Student: How does a small protein grip a surface that mixes positive charges, aromatic rings and exposed backbone? That is the problem at this site on an endonuclease/exonuclease/phosphatase domain-containing protein from Nocardioides.

The target sequence, possibly one domain of the protein: MALLVTANLGRGADTAEFLRNVRAIDAEAGSGAVIGFQEIDEDDRPDEHGALRHVLGRAFSFTNWHTRVPIGYGRRWKRKRSQAISASAGLFRLSPARVISEAVLVHDRGLELVVLNVHFPRNDPRLLSRWRSVDAKLRKRIAHWHARGRTVVWLGDANRGRLGPMHPLEQTLAHDGLDWIRVIKHPAGAQVRRTDTGTVDLTIDGHDALWARVDLHTPKEHR

The starting binder, 88 residues long: QLMSLEDLMEKSLKEVREEAAEAKNPFELKQIYASWIKSMKAVARLYRAYGDGSSDALDKEISEVDSKASAVLSAVGIDEDDVDKYTR

Folding the sequences together gives this model.
């Protein structure tokens, strides 16, 4: 059993509010969780990366820590590799440059997932080309890993409430407002079956944390 | 329950070293370490603000974290005055 979580923690929370929100996520998460965070912005609130480690650092490890979109993973997961992928340029005073956080994570049952944590630009006509750039890069990374027989999970804030598939074999595991958890299935990869979905109430405008509880099974090609 | 500051530093430094070994270039390597150092200083402030521990014991741990962070910066060639340059 594993839990996939996406959480846009917002820019407006003060430190106490941010800590409460992270504690609320921690209460749901457990040792089998993988959490994609968005809007972790030490430029505006220099304590937010530290606050994540303060609350989660005993039970969780982190990758892509130098980005605004780190991935946290519980003790039942190990990191095989990771990278930060440039996905779009910023637009001065309107939107930051965007990065996709990519991690190859191995569950303690030996099953592997590629996890992509993504924060798309806002739904603003001036940012459409940036949104399309992130979309194109996400599709490229999905195709790259799918061609290599891997099961891919992407999650995050798409800034769109309606969103077409990124791949023909994509399944939506969970959706809430602008937030999505999706899997791209592969017969040679870990088999992912959703067993439950829900949210964690946060105190920020526009976002709860979204989660999907999943069972992981051996690849069909090895059955 | 909170981990000791020193134990959290050691755990997170191990994670950072593994990720830094995969850095694409020297600038990204420095971003990874600089972001880690800033996060550990932030954790120290939060332990002081929200922790239950003795003030004297915590002051000692913070001093040890600062010393270790300086050693790490020196080893990877980051000037302490330039940390913000790598974390923007």
């Amino acid at each position: 059993m594993a839990l996939l979580v996406t959480a846009n923690l917002g820019r407006g929370a003060d430190t106490a509010e941010f800590l409460r929100n992270v504690r609320a996520i921690d209460a749901e998460a457990g040792s089998g969780a993988v959490i994609g965070f968005q809007e972790i912005d030490e430029d505006d609130r220099p304590d937010e990366h530290g606050a994540l480690r303060h609350v989660l650092g005993r039970a969780f490890s982190f990758t892509n820590w130098h980005t605004r979109v780190p991935i946290g993973y519980g003790r039942r997961w190990k990191r095989k590799r990771s990278q930060a992928i440039s996905a779009s340029a910023g637009l001065f005073r309107l939107s930051p440059a965007r990065v996709i956080s990519e991690a190859v994570l191995v569950h303690d049952r030996g099953l592997e997932l590629v996890v992509l944590n993504v924060h798309f630009p806002r739904n603003d006509p001036r940012l459409l080309s940036r949104w399309r750039s992130v979309d194109a890069k996400l599709r490229k990374r999905i195709a790259h890993w799918h061609a290599r027989g891997r099961t891919v999970v992407w999650l995050g804030d798409a800034n769109r409430g309606r969103l077409g598939p990124m791949h023909p074999l994509e399944q939506t595991l969970a959706h809430d407002g602008l937030d999505w958890i999706r899997v791209i299935k592969h017969p040679a990869g870990a088999q992912v079956r959703r067993t439950d979905t829900g949210t964690v109430d946060l105190t920020i405008d526009g976002h709860d944390a979204l989660w999907a509880r999943v069972d992981l099974h051996t690849p069909k090609e090895h059955r | 329950q909170l981990m000791s500051l020193e134990d959290l530093m050691e755990k997170s430094l191990k994670e950072v070293r593994e990720e830094a070994a995969e850095a694409k270039n020297p600038f990204e390597l420095k971003q990874i370490y600089a972001s880690w150092i800033k996060s550990m200083k932030a954790v120290a402030r939060l332990y002081r603000a929200y922790g239950d521990g003795s003030s004297d014991a915590l002051d000692k741990e913070i001093s040890e974290v600062d010393s270790k962070a300086s050693a790490v910066l020196s080893a990877v060639g980051i000037d302490e005055d330039d940390v913000d340059k790598y974390t923007r």

Tutor: Charges need partners, backbone needs hydrogen bonds, and rings need something to lie against. The binder offers mainly two helices to a site built from helices, strands and loops. All structures and binding effects here are computed, and no binder has been made or tested.

Student: The first trial is p.Glu19Leu/p.Glu22Trp, in the binder's first helix. Glu19 hydrogen-bonds to target Thr63 and the Asn64 backbone. Glu22 forms a salt bridge with target Arg79, rests on Arg81 and bonds to the Ser82 backbone.

Tutor: The pair is predicted to be harmless, with no gain, so the starting sequence remains the working design. Leu19 lies against target Trp65 and Ser82, and Trp22 against Arg81. Nonpolar contact may make up for the lost polar bonds.

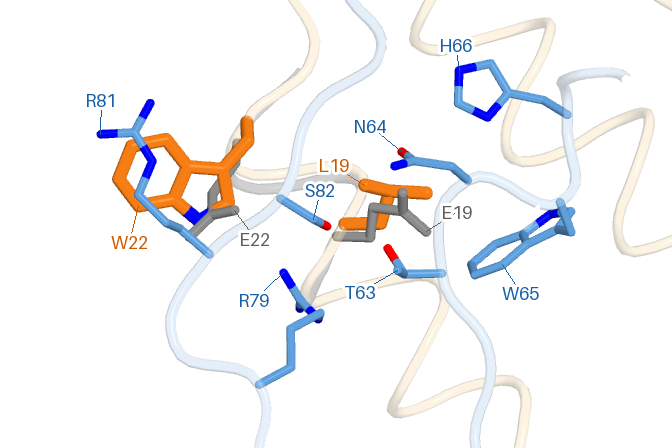
p.Glu19Leu/p.Glu22Trp near target Thr63, Trp65, Arg79 and Arg81, with old side chains gray, new ones orange and target residues blue. Only one of the repeated predictions is pictured each time, with dashes for its possible hydrogen bonds; the text goes by what most predictions agree on, which may be fewer bonds.

Student: What about p.Tyr47His, in the second helix? The tyrosine leans on target His54.

Tutor: Computed binding goes up, and His47 enters the working design. It still touches target His54 and adds a hydrogen bond to it. The smaller ring probably places a nitrogen where the two histidines can pair.

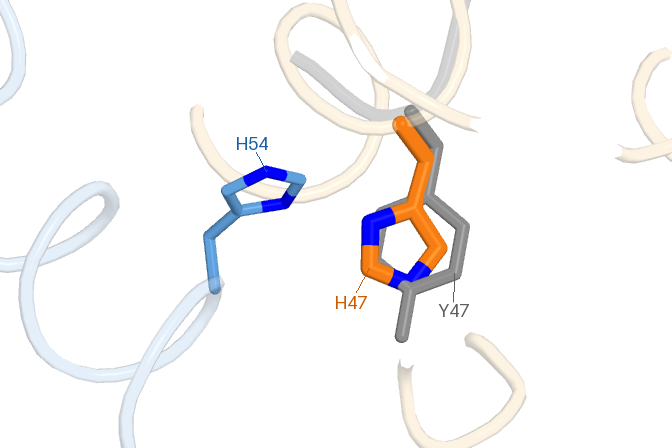
p.Tyr47His beside target His54.

Student: Next is p.Met3Glu/p.Glu22Ala. Met3, in the opening loop, touches target Arg58, and Glu22 holds Arg79, Arg81 and Ser82.

Tutor: This variant underperforms in silico. Glu3 meets target Arg58 without forming a salt bridge, and Ala22 has no lasting contact. Binder Glu18 picks up target Arg79, apparently without making up the loss, though either replacement could be responsible.

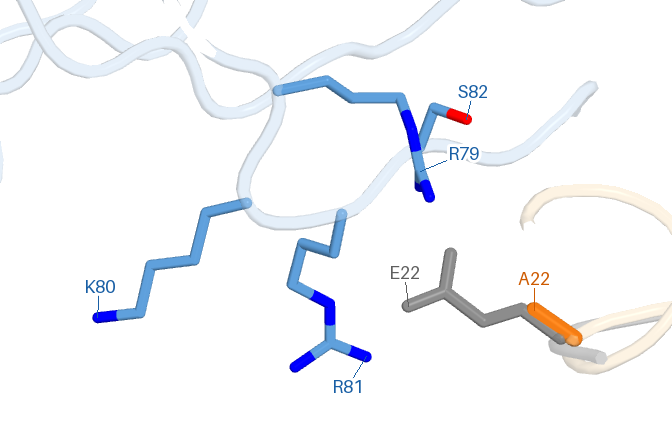
p.Glu22Ala near target Arg79, Lys80, Arg81 and Ser82.

Student: And p.Lys24Asn? This lysine, in the loop between the two helices, hydrogen-bonds to the backbone of target Ala84.

Tutor: Computed binding is essentially unchanged, and Lys24 stays. Asparagine makes the same bond, so the positive charge seems dispensable.

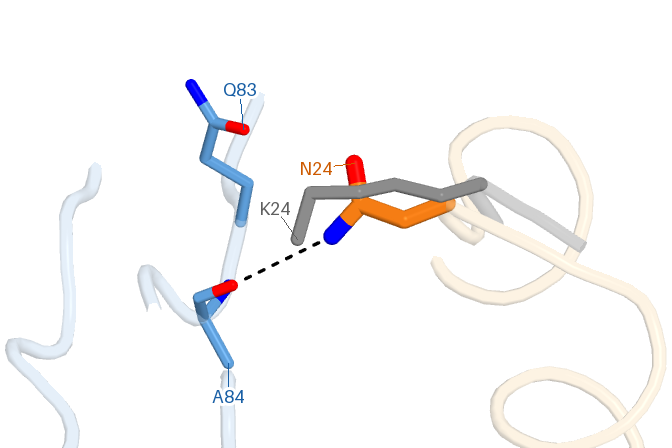
p.Lys24Asn beside target Gln83 and Ala84.

Student: In p.Met9Tyr/p.Ser54Asp, neither the first-helix methionine nor the loop serine has a steady contact with the target. What happens?

Tutor: The calculation favors the pair, and both join His47 in the working design. Neither new residue engages the target, so contacts do not explain the gain. An effect on the binder's own fold or charge is possible, and neither replacement can be credited alone.

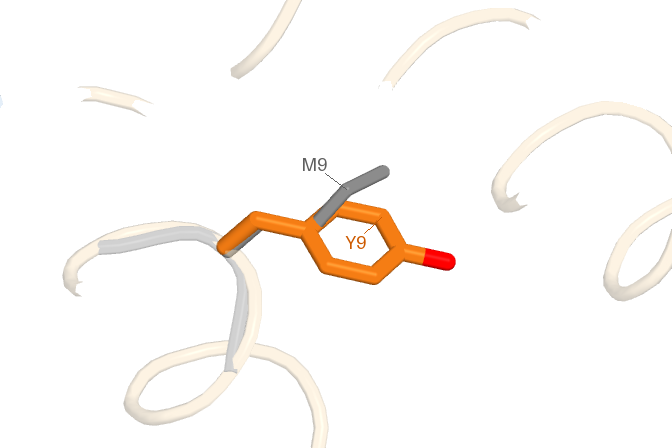
p.Met9Tyr, with no target residue close enough to be drawn.

Student: Then p.Glu22Ile/p.Val43Ala. Glu22 has its salt bridge to target Arg79, while Val43, in the second helix, sits against target Gly50 and Arg53.

Tutor: Together they are predicted to be harmful. Ile22 only grazes target Ser82, and Ala43 touches Gly50 and His54 but no longer Arg53. The lost salt bridge and the smaller side chain at 43 could each contribute.

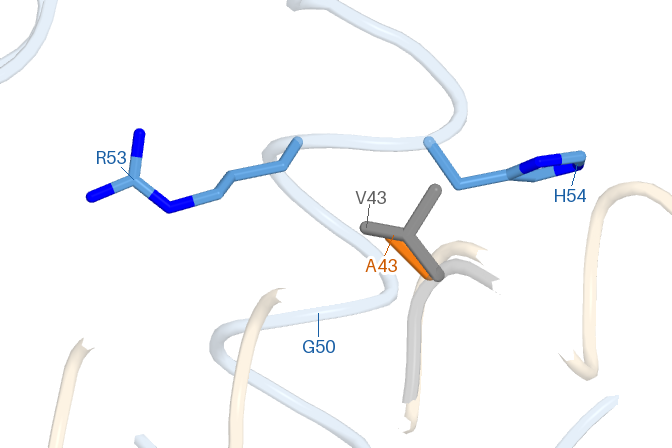
p.Val43Ala near target Gly50, Arg53 and His54.

Student: How does p.Glu19Arg/p.Glu22Arg fare? Glu19 now bonds to target Thr63, Trp65 and the Asn64 backbone, and Glu22 still pairs with Arg79.

Tutor: Computed binding goes down sharply. The variant has no reliable predicted placement on the target, so its contacts cannot be read. Repulsion is a plausible cause, since two acids become positive near target Arg79, Lys80 and Arg81.

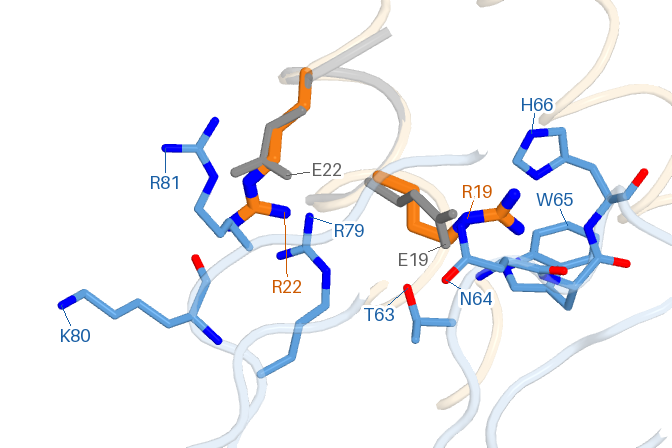
p.Glu19Arg/p.Glu22Arg laid onto the earlier design's pose, near target Thr63, Trp65, Arg79, Lys80 and Arg81.

Student: Consider p.Val43Glu/p.Leu46Ile, both in the second helix. Val43 covers target Gly50 and Arg53, and Leu46 covers Ala51 and His54.

Tutor: The calculation strongly disfavors it. Glu43 hydrogen-bonds to target His54, and Ile46 adds contact with target Leu19. However, binder His47 loses its bond to His54, and binder Glu15 its salt bridge to Arg53. A charge in this close-packed patch may disrupt its neighbors, though isoleucine's shape could also matter.

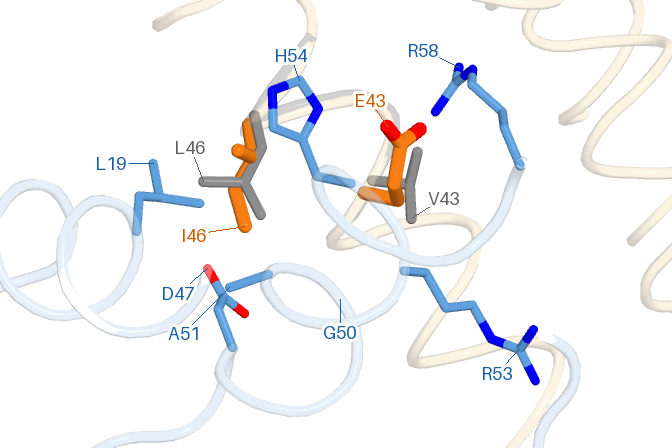
p.Val43Glu/p.Leu46Ile among target Leu19, Gly50, Ala51, Arg53 and His54.

Student: What of p.Glu19Asp/p.His47Tyr? Glu19 bonds to target Thr63, Asn64 and Trp65, and His47 to target His54.

Tutor: It underperforms the working design in silico. Asp19 trades target Trp65 for Ser82 and Arg79, while binder Glu22 loses its bridge to that arginine. Tyr47 touches target His54 without the hydrogen bond. Undoing the earlier gain at 47 may be explanation enough, so aspartate's own effect is unclear.

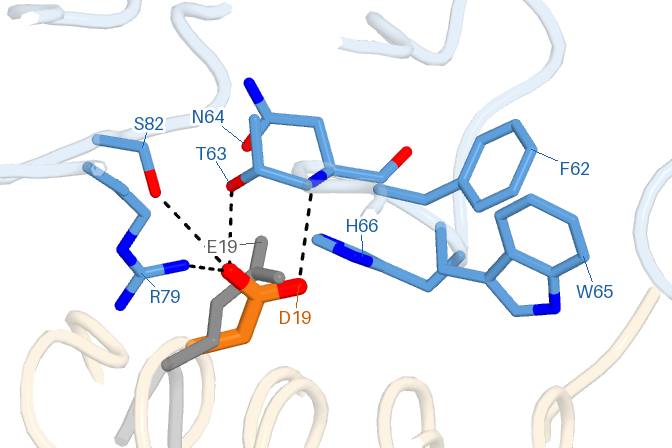
p.Glu19Asp near target Thr63, Asn64, Trp65, Arg79 and Ser82.

Student: Now p.Lys11Glu, in the first helix. The lysine hydrogen-bonds to the backbone of target Gly57 and Phe60.

Tutor: That is predicted to be very harmful. Glu11 finds no stable partner. Lysine can donate hydrogen bonds to backbone carbonyls where a target helix ends, and a carboxylate cannot, which likely explains the loss. Even a site rich in arginines has room for a well-placed positive group.

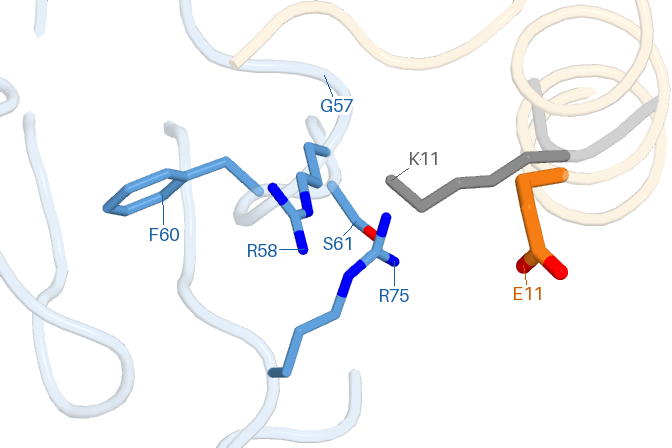
p.Lys11Glu near target Gly57, Arg58, Phe60 and Ser61.

Student: And p.Leu8Glu, a turn earlier on that helix? Leu8 lies over target Arg53 and Gly57.

Tutor: Computed binding goes down. Glu8 forms a salt bridge with target Arg53 but leaves Gly57, and binder Val43 loses touch with Arg53. Nonpolar cover seems worth more here than another charge pair.

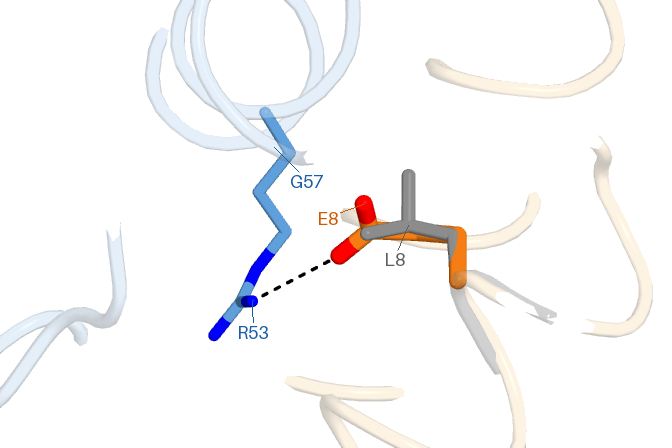
p.Leu8Glu beside target Arg53 and Gly57.

Student: Next comes p.Leu2Gly/p.Glu28Asp. Leu2, in the opening loop, rests on target His54, and Glu28, in the second helix, hydrogen-bonds to target His66.

Tutor: This one underperforms badly in silico. Gly2 merely brushes target Arg58, Asp28 no longer holds His66, and binder Lys24 lets go of target Ala84. Shortening both side chains probably loosens two separate parts of the interface, in unknown proportions.

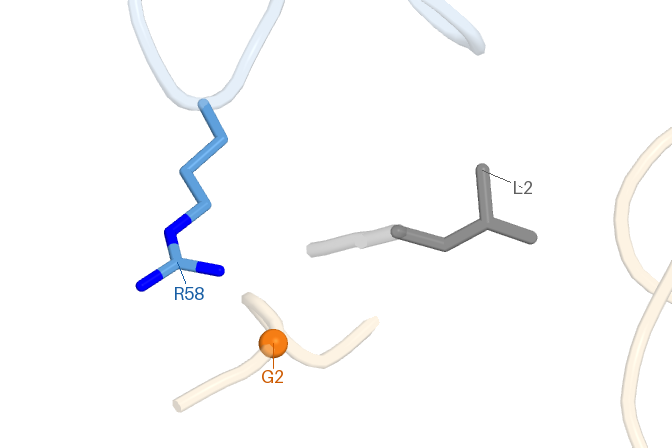
p.Leu2Gly near target Arg58, with the old binder laid onto the new pose.

Student: What about p.Ser12Thr/p.Ile32Val? Ser12, in the first helix, hardly reaches target Arg53, and Ile32, in the second, contacts His66.

Tutor: The calculation is about indifferent, so neither is kept. Thr12 meets target Trp65 and Val32 retains His66, while binder Glu15 loses its bridge to Arg53. These modest changes may offset one another.

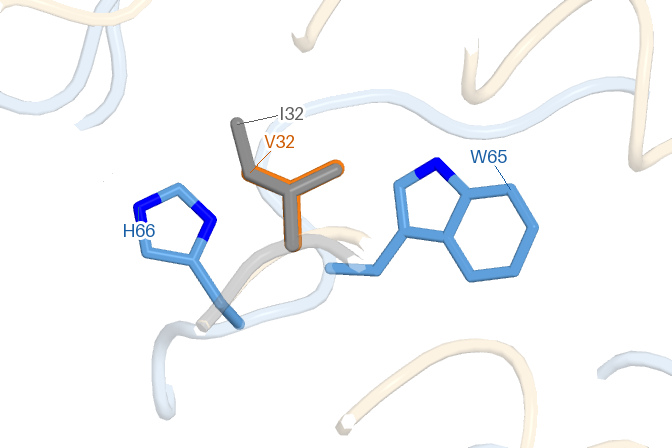
p.Ile32Val beside target Trp65 and His66.

Student: How about p.Leu46Val alone? The leucine sits on target Ala51 and His54.

Tutor: It is disfavored by the calculation. Val46 keeps both partners and adds target Leu19, so the contacts give no obvious reason. Valine is shorter and branches next to the backbone, which may suit both the space and the helix less well.

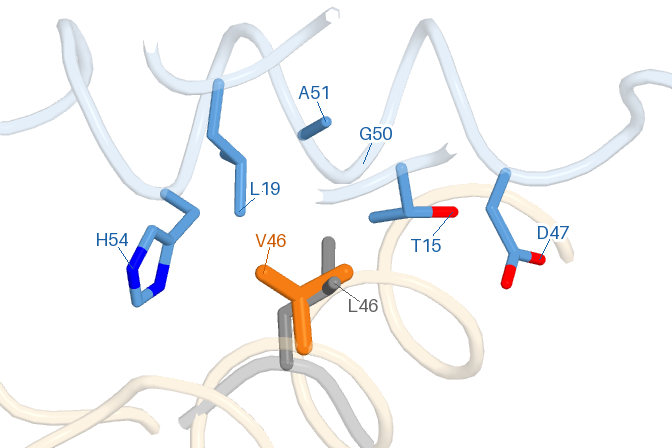
p.Leu46Val among target Leu19, Ala51 and His54.

Student: And p.Leu46Thr, replacing that same leucine over target Ala51 and His54?

Tutor: The prediction is that it is harmful. Thr46 touches target Leu19 and His54 but loses Ala51, and several contacts elsewhere lapse, including binder Glu28's bond to target His66. Threonine shares valine's short, branched shape and also brings a hydroxyl into a largely nonpolar spot.

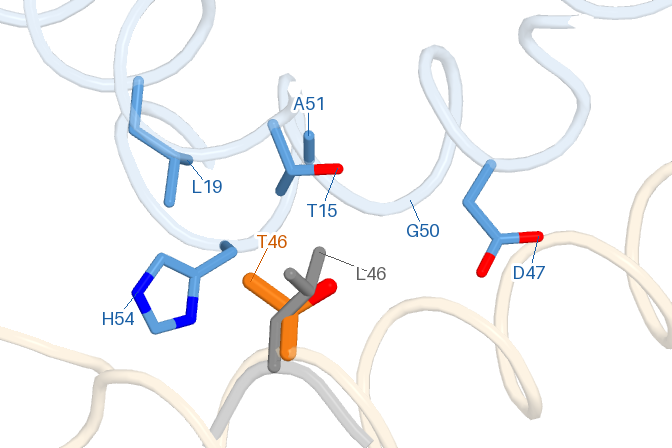
p.Leu46Thr among target Leu19, Ala51 and His54.

Student: What does p.Leu46Tyr do, putting a ring where leucine meets target Ala51 and His54?

Tutor: It is predicted to be harmless but no better, so Leu46 stays. Tyr46 keeps both partners and also reaches target Leu19, Asp47 and Gly50. The position seems to accept extra bulk more readily than a short or early-branching side chain.

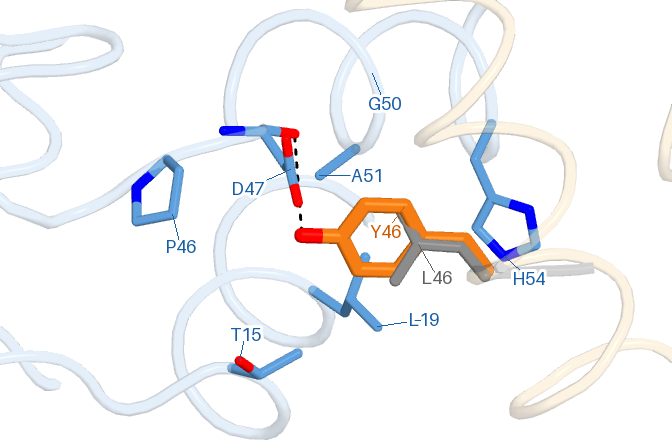
p.Leu46Tyr among target Leu19, Asp47, Gly50, Ala51 and His54.

Student: Then p.Leu8His/p.Val43His. Both original residues touch target Arg53, with Leu8 also on Gly57 and Val43 on Gly50.

Tutor: Computed binding goes down steeply. His8 keeps only target Gly57, and His43 touches Gly50 and His54. Neither covers Arg53, and binder His47 loses target His54 entirely. The polar rings may crowd this patch, although their separate effects are unknown.

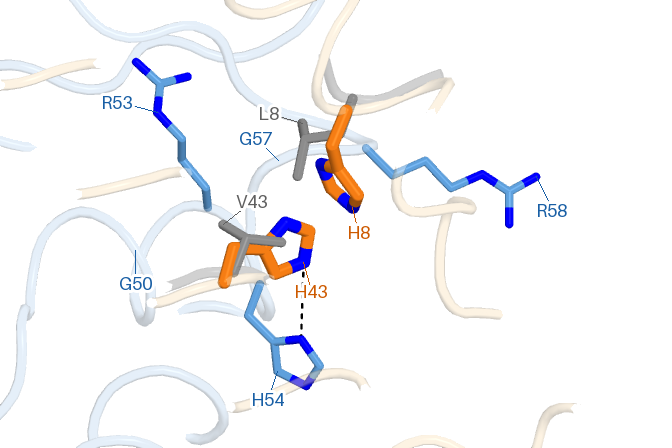
p.Leu8His/p.Val43His near target Gly50, Arg53, His54 and Gly57.

Student: And p.Ile32Val/p.Tyr50Thr? Ile32 contacts target His66, while Tyr50, further along the second helix, lies on target Thr15 and Leu19.

Tutor: The pair is predicted to be harmful. Val32 keeps target His66, but Thr50 gives up both of tyrosine's partners and only skims His54. Since Val32 was tolerated alongside Thr12, the missing ring is the likelier cause.

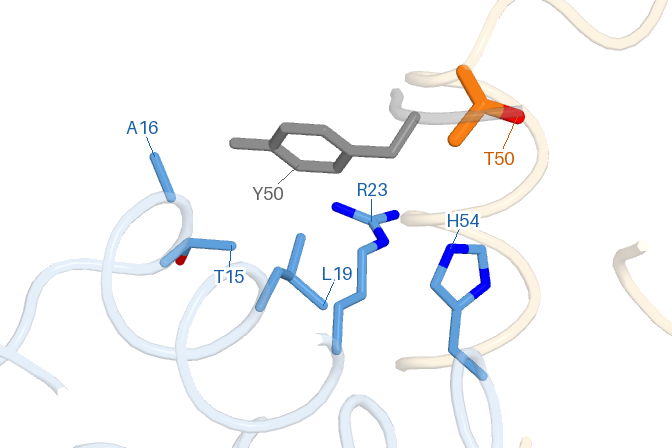
p.Tyr50Thr near target Thr15, Leu19 and His54.

Student: Which design is best overall?

Tutor: The one carrying p.Met9Tyr/p.Tyr47His/p.Ser54Asp. It far outperforms the starting binder in silico, and its interface is predicted with confidence.

Its sequence: QLMSLEDLYEKSLKEVREEAAEAKNPFELKQIYASWIKSMKAVARLHRAYGDGDSDALDKEISEVDSKASAVLSAVGIDEDDVDKYTR

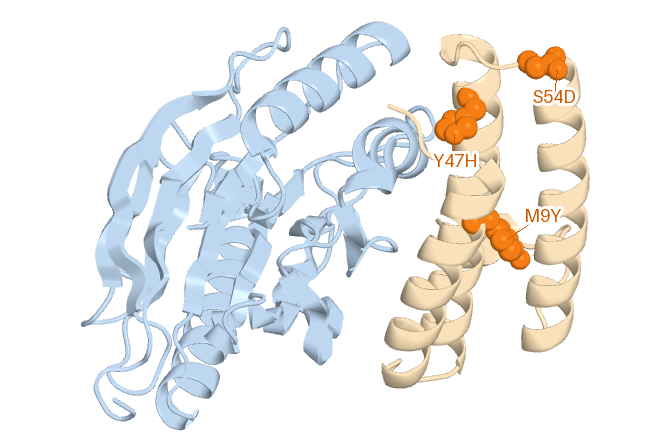
The whole final complex, with the target pale blue, the binder pale orange and the side chains that differ from the start as orange spheres.

Student: So what does this target want from a binder?

Tutor: The predictions favor close, mostly nonpolar packing along the target helix running from His49 to Arg58, with a few well-placed polar groups. On the binder, that means leucine at 8, leucine or tyrosine at 46, a histidine at 47 bonding to target His54, and a lysine at 11 bonding to the target backbone. Comparisons involving paired replacements also support, less firmly, Leu2, Val43, Glu28 reaching target His66, and Tyr50 over target Thr15 and Leu19.

Along the target's strands, glutamates at binder positions 19 and 22 serve well, though leucine and tryptophan together do about as well. Binder Tyr9 and Asp54 are favored as a pair for reasons the interface does not reveal.

The predictions argue against an acid at 8 or 11, valine or threonine at 46, and arginines at both 19 and 22. Alanine or isoleucine at 22, and alanine, glutamate or histidine at 43, are also suspect, though each appears only with another replacement. A new salt bridge or extra contact deserves caution whenever it displaces packing or a hydrogen bond already in place.